# A minibinder against a bacterial PAS domain

A tryptophan sits on a helix of the target, a PAS domain-containing protein from Pseudomonadota, with a second tryptophan one turn away and a face of β-strands alongside. The binder is a 68-residue miniprotein with three helices. All structures here are computed models, and every binding outcome is a prediction drawn from them rather than a measurement.

Target: ANSMNHDLLSSESGFAWLRLWAESTSDFSIFALSRPGVVATWNPGGERMQGYRPDEIIGQPLALLYPPESRALGAPEAALHAAAQTGRHVEEGWRIRKDGTPFWANVAMTALRDGNNALIGFGTVISDMSDKKA

Starting binder: MKELSDEDKALLIAVAQLFVLPDTNLSEEQKKKFKENGKKFAEESGMSYEEVKKIAQEFIDEYEKSNQ

Structure prediction before any mutation:
């Protein structure tokens, strides 16, 4: 039938659907960052992949997810800057789980701006690429 | 984006891009899992996977208008 709920295709219903999906998936780490790069949300995929519970990582800087040597080289700041400059930044590189084990990750980071072009924050997706890297 | 918090907007752009931006360098297994999960969730919501992709693209388009 043509009863594919047109109301579900409205921007409000569709956006609610996307949010619910992000909170239900466990195969991708998906989280929001504030403008300075502080973790604001954390989905089940982040917990499964990276080992942090939401109450451990929300409020923490993005840098926590990078290996110490990468932090020392300014990699987290460079990624945020690149995303802010171009709108969307994609990189591959080592990230580190809560237990200290490294994994090869694909990271997509998208800058979000308001109607005045002011930076609001970032949307981030991390995929574990360890099987591909190996 | 009426009544969406900044956290919600940032989360939604990340999710929307997964559905419409194929150049993430995901493994074939990860791509398959993403598509299967999305299809199942769409079915539970009474939608096809293509309708989900359309919704995601509409969010991206609306965000781009907002950013000029």
């Amino acid at each position: 039938a043509n009863s594919m709920n047109h109301d579900l295709l409205s921007s409000e219903s569709g956006f609610a659907w996307l949010r619910l999906w992000a909170e239900s998936t466990s195969d991708f780490s998906i989280f929001a960052l504030s403008r300075p790069g502080v973790v604001a949300t954390w989905n089940p995929g982040g917990e499964r992949m990276q080992g942090y519970r939401p109450d451990e990582i929300i409020g923490q800087p993005l840098a926590l997810l990078y290996p110490p040597e990468s932090r020392a080289l300014g990699a987290p700041e460079a990624a945020l800057h690149a995303a802010a400059q171009t709108g969307r930044h994609v990189e591959e590189g080592w990230r580190i789980r809560k237990d200290g084990t490294p994994f090869w990750a694909n990271v997509a980071m998208t800058a979000l701006r308001d109607g005045n072009n002011a930076l609001i924050g970032f949307g981030t997706v991390i995929s574990d690429m360890s099987d591909k890297k190996a | 984006m009426k009544e969406l918090s900044d956290e919600d907007k940032a989360l939604l752009i990340a999710v929307a891009q997964l559905f419409v931006l194929p150049d993430t360098n995901l493994s074939e297994e990860q791509k398959k899992k993403f598509k299967e999960n999305g299809k199942k969730f769409a079915e539970e919501s009474g939608m096809s996977y293509e309708e989900v992709k359309k919704i995601a693209q509409e969010f991206i388009d609306e965000y781009e208008k907002s950013n000029q």

The tryptophans are target W21 and W17. Each trial changes binder residues in the parent, the best design so far, which stays in place unless a variant is predicted to beat it.

## The linking loop and second helix

Trial 1. Our model suggests that T24E does not affect recognition of the target. In the loop after the first helix, T24 only grazes target R88 and N106. Glutamate could in principle pair with the arginine, but finds no steady partner.

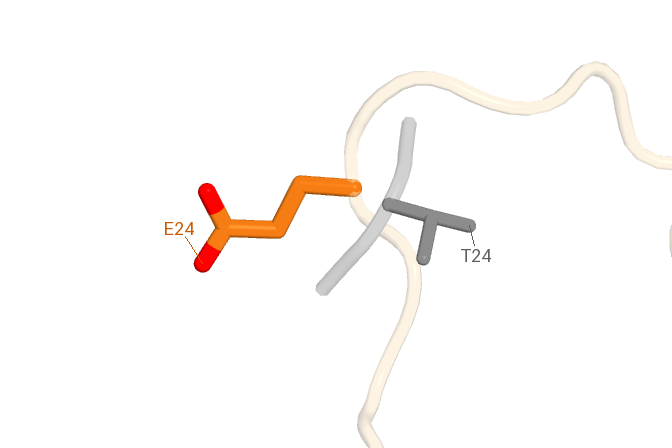
T24E, with the old binder laid onto the new pose, the old side chain gray and the new one orange; target residues, blue in the close-ups, are too distant to be drawn here. In every panel, a dashed line is a polar contact in that particular model; the description keeps to bonds found in a majority of the models.

Trial 2. By the model's reckoning, A42S/S48T is about as good a binder as the parent. Serine, like alanine, just brushes target W17 from the second helix, and loop position 48 has no lasting contact either way. Both changes are conservative and peripheral.

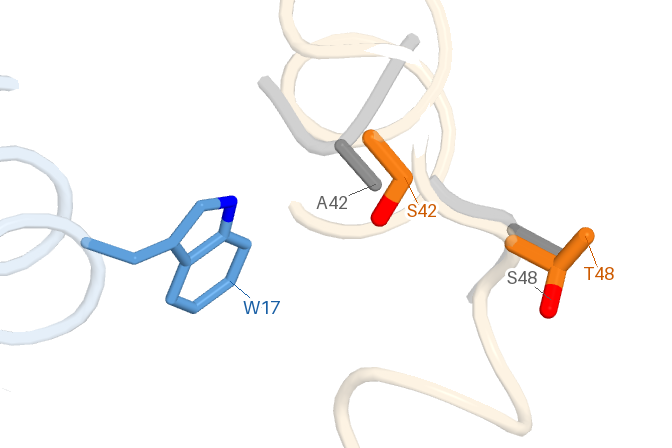
A42S/S48T, shown with target W17.

## The first helix and the W21 patch

Trial 3. The A10G/N67E variant is predicted to bind much as the parent does. Glycine gives up the first helix's packing against target A32, and glutamate near the binder's end loses the contact with target R113. A new salt bridge from binder K33 to target D27 may offset these losses.

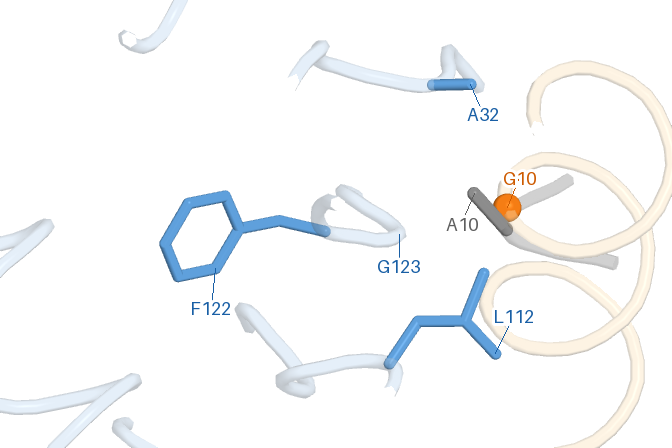
A10G, shown with target A32, L112, F122 and G123.

Trial 4. Applied to this binder, V15M/L21D is predicted to be detrimental to binding. In the parent, V15 nestles among target L18, W21, A22 and I30, while loop residue L21 rests on target R88. The variant cannot be placed with confidence. Methionine may be too long for valine's niche, but the aspartate could equally be responsible.

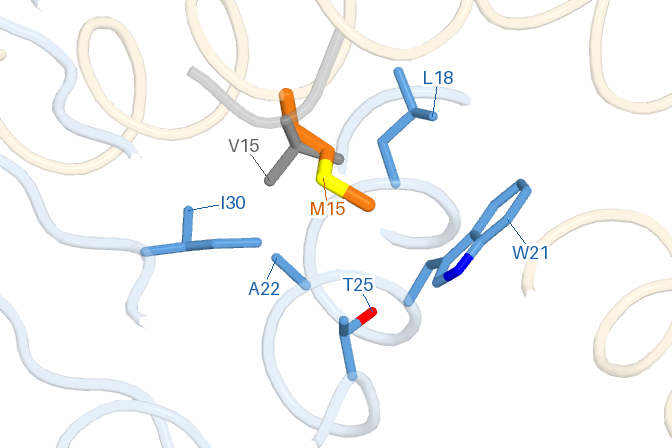
V15M, shown with target L18, W21, A22, T25 and I30.

Trial 5. In the L11I/N37D variant, the predicted hold on the target is stronger. On the first helix, L11 touches target I30, whereas isoleucine also reaches F31 and A32. On the second, N37 hydrogen-bonds to target W21; aspartate instead lies against that ring and hydrogen-bonds to T25, despite the like charge of target D27 nearby. Broader hydrophobic contact is a plausible benefit, though this trial cannot separate the changes. Both are carried forward in the new parent.

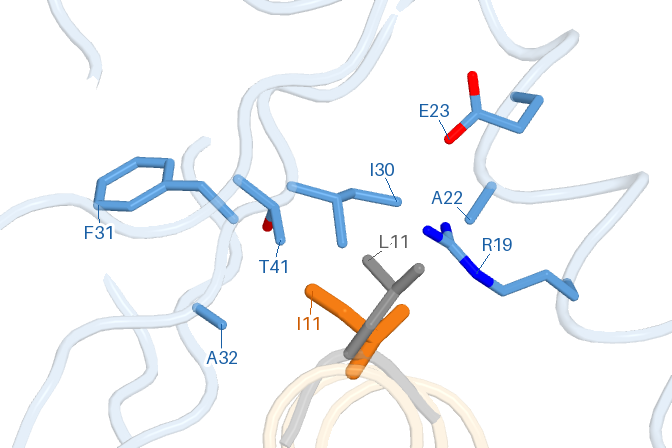
L11I, shown with target R19, A22, E23, I30, F31, A32 and T41.

Trial 6. Relative to the parent, A16M/D37M is expected to bind worse. M16 presses on target L18, which alanine only skims. M37 lies against target W21 and T25, removing both the like-charge pairing and the hydrogen bond. The binder shifts, and its I11, F19 and F41 lose contact with target A32, W17 and L20, respectively. The added bulk may unseat existing packing.

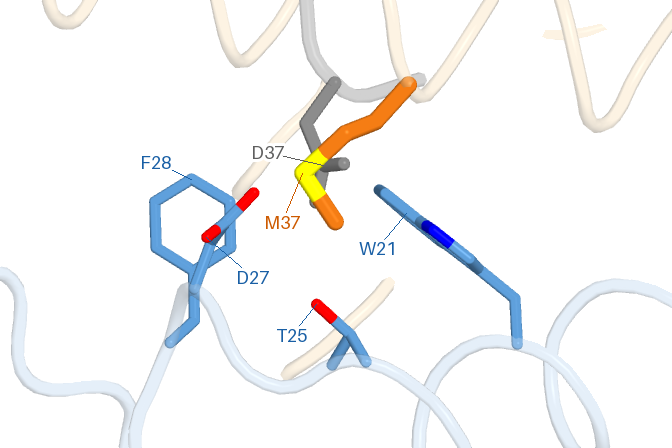
D37M, shown with target W21, T25, D27 and F28.

## Around target F15, W17 and R19

Trial 7. Our model suggests that L4H/A42V severely hinders recognition of the target. L4, just before the first helix, and A42 only lightly touch target F15 and W17, respectively, and the variant has no reliable placement. Valine is a poorer helix former than alanine, but these slight contacts do not explain so large a drop.

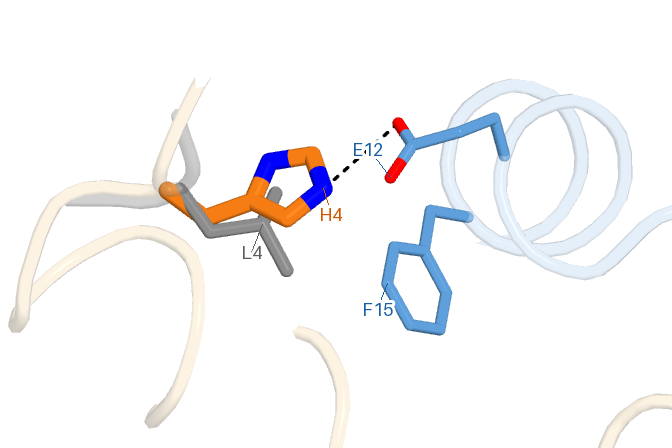
L4H, shown with target E12 and F15.

Trial 8. By the model's reckoning, D8N is a weaker binder than the parent. D8, on the first helix, forms a salt bridge with target R19, while asparagine scarcely reaches it. Binder Y63 also loses a hydrogen bond to the backbone of target A111. Since this lone change keeps the side chain's size, the negative charge is probably what matters.

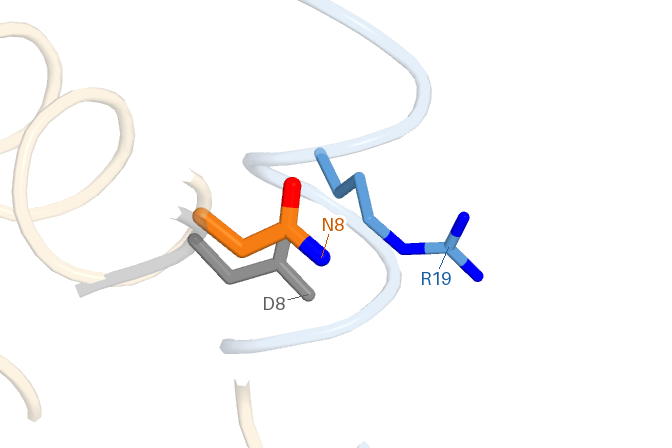
D8N, shown with target R19.

Trial 9. The K9R/F41I variant is predicted to bind more weakly than the parent. Arginine on the first helix keeps lysine's contact with target L112, and isoleucine on the second keeps phenylalanine's neighbors, target W17, L20, W21 and S24. A flat ring may fit between the tryptophans better, but the contacts do not account for the decline.

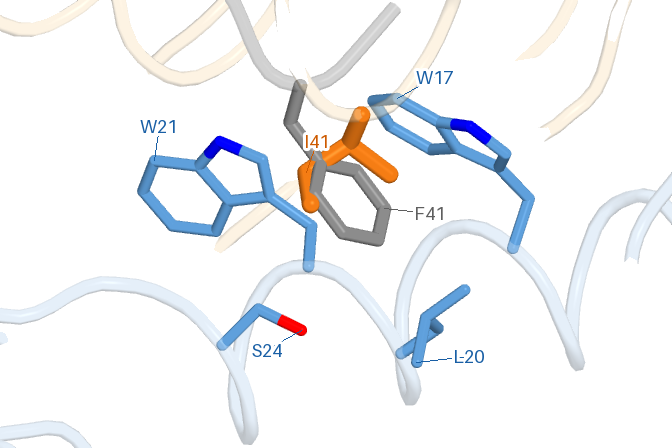
F41I, shown with target W17, L20, W21 and S24.

## The strand face and the helix opposite

Trial 10. Applied to this binder, A14H/N25D is predicted to be highly detrimental. In the parent, A14 of the first helix sits against target G123, and loop residue N25 against V90. The model finds no convincing arrangement for the variant. An alanine facing a glycine suggests a close approach with little room for histidine, although a new charge beside valine could also be costly.

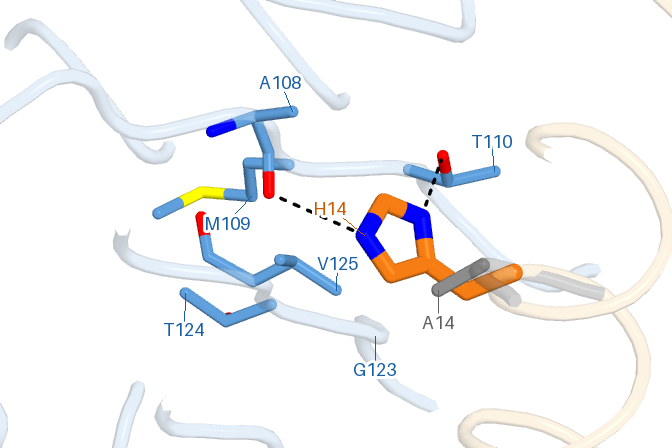
A14H, shown with target A108, M109, T110, G123, T124 and V125.

Trial 11. In the L12A/F34Y variant, the modeled hold on the target is weaker. L12, on the first helix, spans target F15, L18 and R19, and alanine falls short of R19. On the second helix, tyrosine keeps phenylalanine's contact with target F28 but loses W21. Either thinning of the hydrophobic packing could contribute.

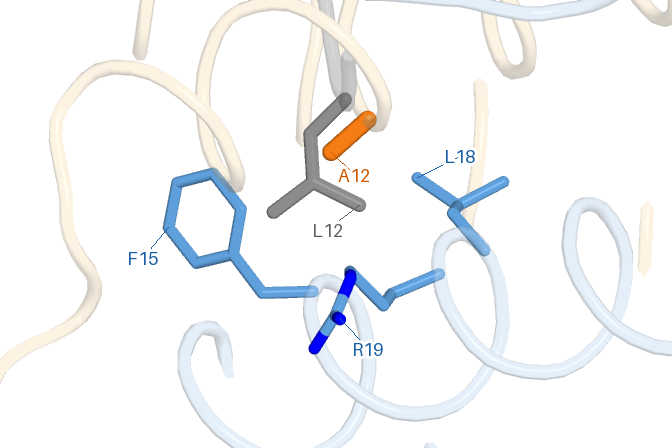
L12A, shown with target F15, L18 and R19.

Trial 12. Relative to the parent, N25M/E58N is expected to bind better. N25 touches target V90, whereas methionine lies across target N106, V107, A108, V125 and I126, with backbone hydrogen bonds to N106 and S127. A flexible, nonpolar side chain suits this largely hydrophobic strand surface. Position 58, on the third helix, has no stable contact before or after, so M25 is the likelier contributor, though it is not tested alone. The parent now carries both changes.

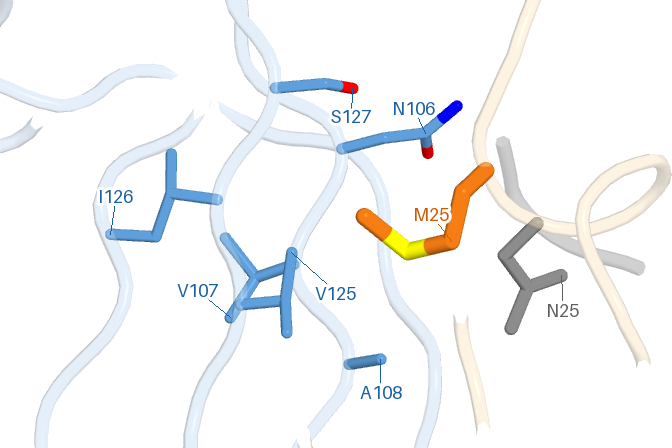
N25M, with the old binder laid onto the new pose, shown with target N106, V107, A108, V125, I126 and S127.

## The second and third helices

Trial 13. Our model suggests that E29D/S45Q leaves recognition essentially unchanged. At the start of the second helix, the shorter aspartate loses a marginal contact with target K132. At its far end, glutamine trades serine's hydrogen bond to target W17 for packing against it, apparently an even exchange.

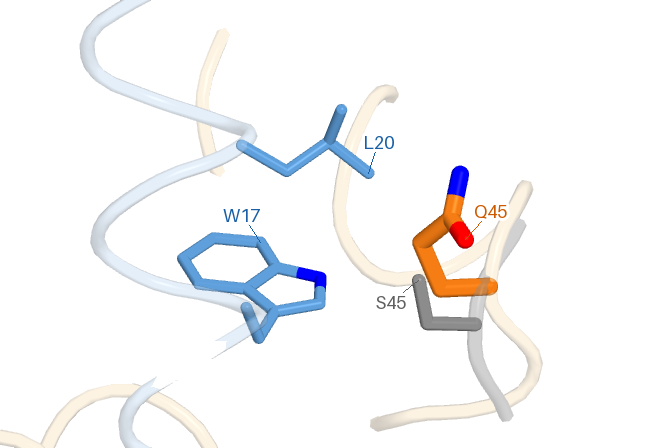
S45Q, shown with target W17 and L20.

Trial 14. By the model's reckoning, E51D is a stronger binder than the parent. Neither acid makes steady contact from this third-helix position. Elsewhere, binder Q30 gains packing on target M129, while binder F19 loses target W17 and M25 loses its hydrogen bond to target S127. These shifts offer no clear explanation. E51D passes into the parent.

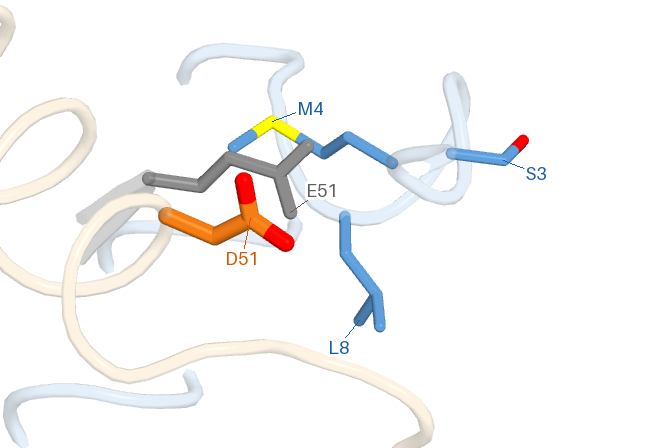
E51D, shown with target S3, M4 and L8.

Trial 15. The S45Q/I55M variant is predicted to bind far more weakly than the parent. Q45 again swaps the hydrogen bond to target W17 for packing. On the third helix, I55 touches target L9, G14 and L18, and methionine loses L18. Binder E62 also lets go of target S11 and F15. Because S45Q is tolerated in trial 13, suspicion falls on I55M, although the backgrounds differ. Compact isoleucine may seat this helix better.

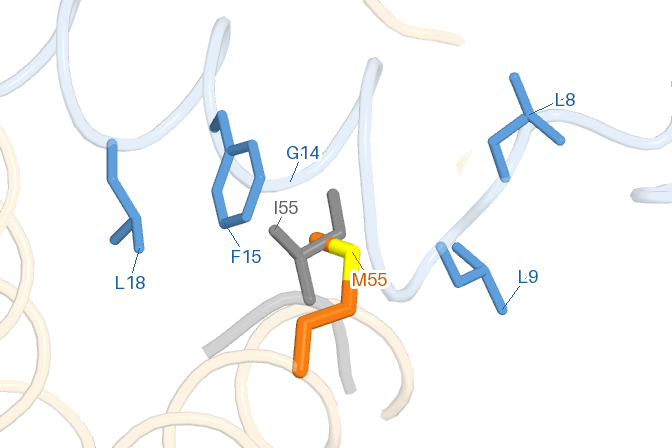
I55M, shown with target L8, L9, G14, F15 and L18.

## The first helix and the loops

Trial 16. Applied to this binder, I13Y is predicted to be neutral. Isoleucine on the first helix rests on target T110, and tyrosine extends to L112 as well. Neighboring contacts come and go, with binder A10 losing target A32, for example. There seems to be room for a ring but no net reward.

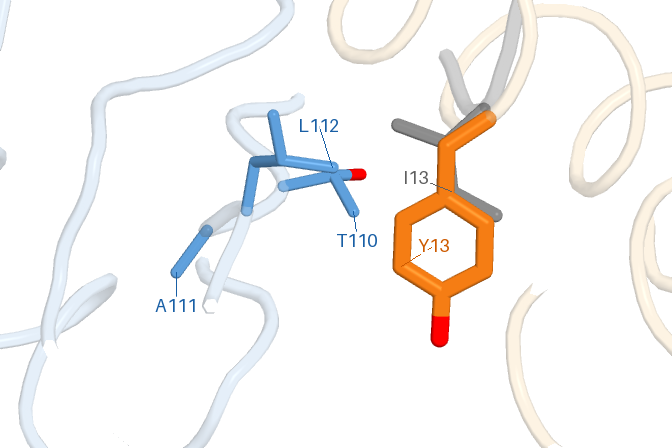
I13Y, shown with target T110, A111 and L112.

Trial 17. In the L4Q/M47Q variant, the computed hold on the target is weaker. Q4 touches target F15 more firmly than leucine does. In the loop before the third helix, M47 covers target L8 and W17, while the more polar glutamine keeps only L8. Binder D8 also loses its salt bridge to target R19, so there is more than one plausible cause.

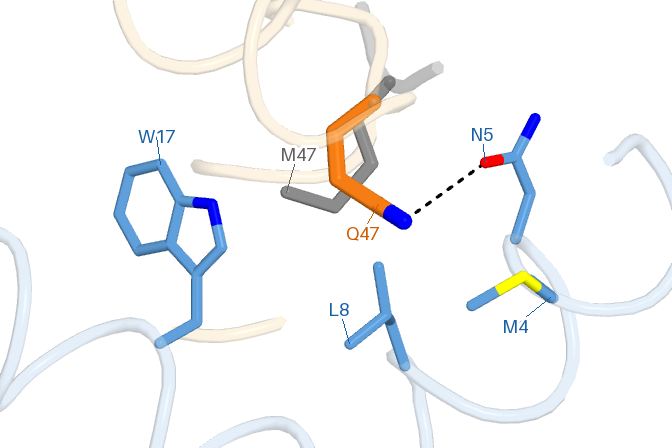
M47Q, shown with target M4, N5, L8 and W17.

Trial 18. Relative to the parent, S27F is expected to bind about the same. In the linking loop, serine lies against target K132, while phenylalanine moves to E92 and M129. Binder L12 and V15 lose contact with target F15 and L18, respectively, which may cancel any gain from the ring.

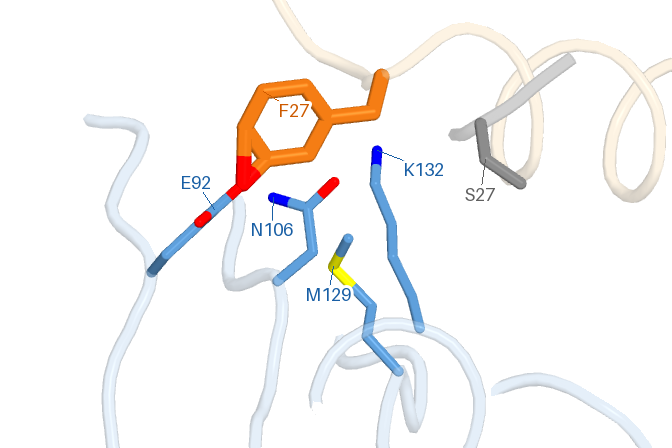
S27F, shown with target E92, N106, M129 and K132.

Trial 19. Our model suggests that I11L hinders recognition of the target. Isoleucine here touches target R19, I30 and A32, while leucine retains only I30. This reversal isolates one of the changes from trial 5 and suggests that branching close to the backbone fills the niche better.

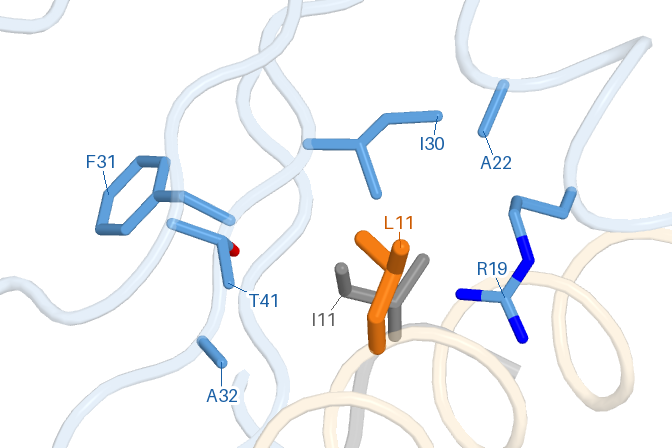
I11L, shown with target R19, A22, I30, F31, A32 and T41.

## The whole interface

The best design is the variant from trial 14, carrying L11I/N25M/N37D/E51D/E58N. It is predicted to bind far better than the starting binder, and its interface is modeled with confidence.

Final binder: MKELSDEDKAILIAVAQLFVLPDTMLSEEQKKKFKEDGKKFAEESGMSYEDVKKIAQNFIDEYEKSNQ

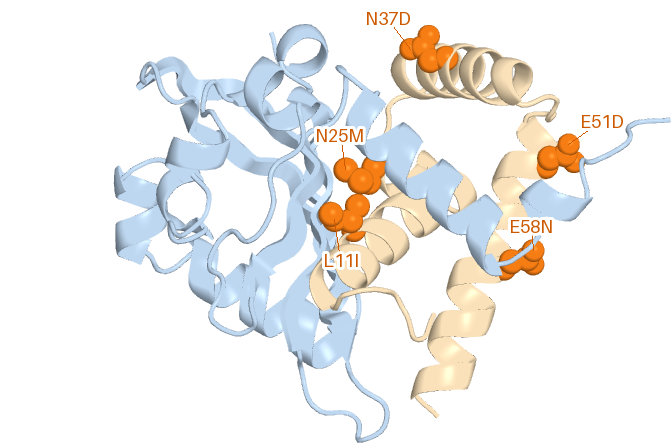
The final complex, with the target pale blue, the binder pale orange and side chains that differ from the start as orange spheres.

The predictions favor a hydrophobic first helix lying between the target's helix and strands, with a charged anchor. The clearest preferences, from single changes, are binder I11 against target I30 and A32, and an acidic residue at binder position 8 facing target R19. Aspartate at binder position 51 is also favored, for no evident reason.

Paired changes give less certain guidance. On the binder, they favor a small residue at 14, compact valine at 15, leucine at 12 and methionine at 25 across the strands. They also favor phenylalanines at 34 and 41 around target W21, methionine at 47 on target W17, and isoleucine at 55 reaching target L18. Binder positions 13, 24 and 27 tolerate the changes tried.

The predictions argue against crowding the first helix where it approaches the target closely, neutralizing the partner of target R19, or thinning the hydrophobic cover of the tryptophans. A larger side chain that adds contacts is not enough, especially when existing packing is lost.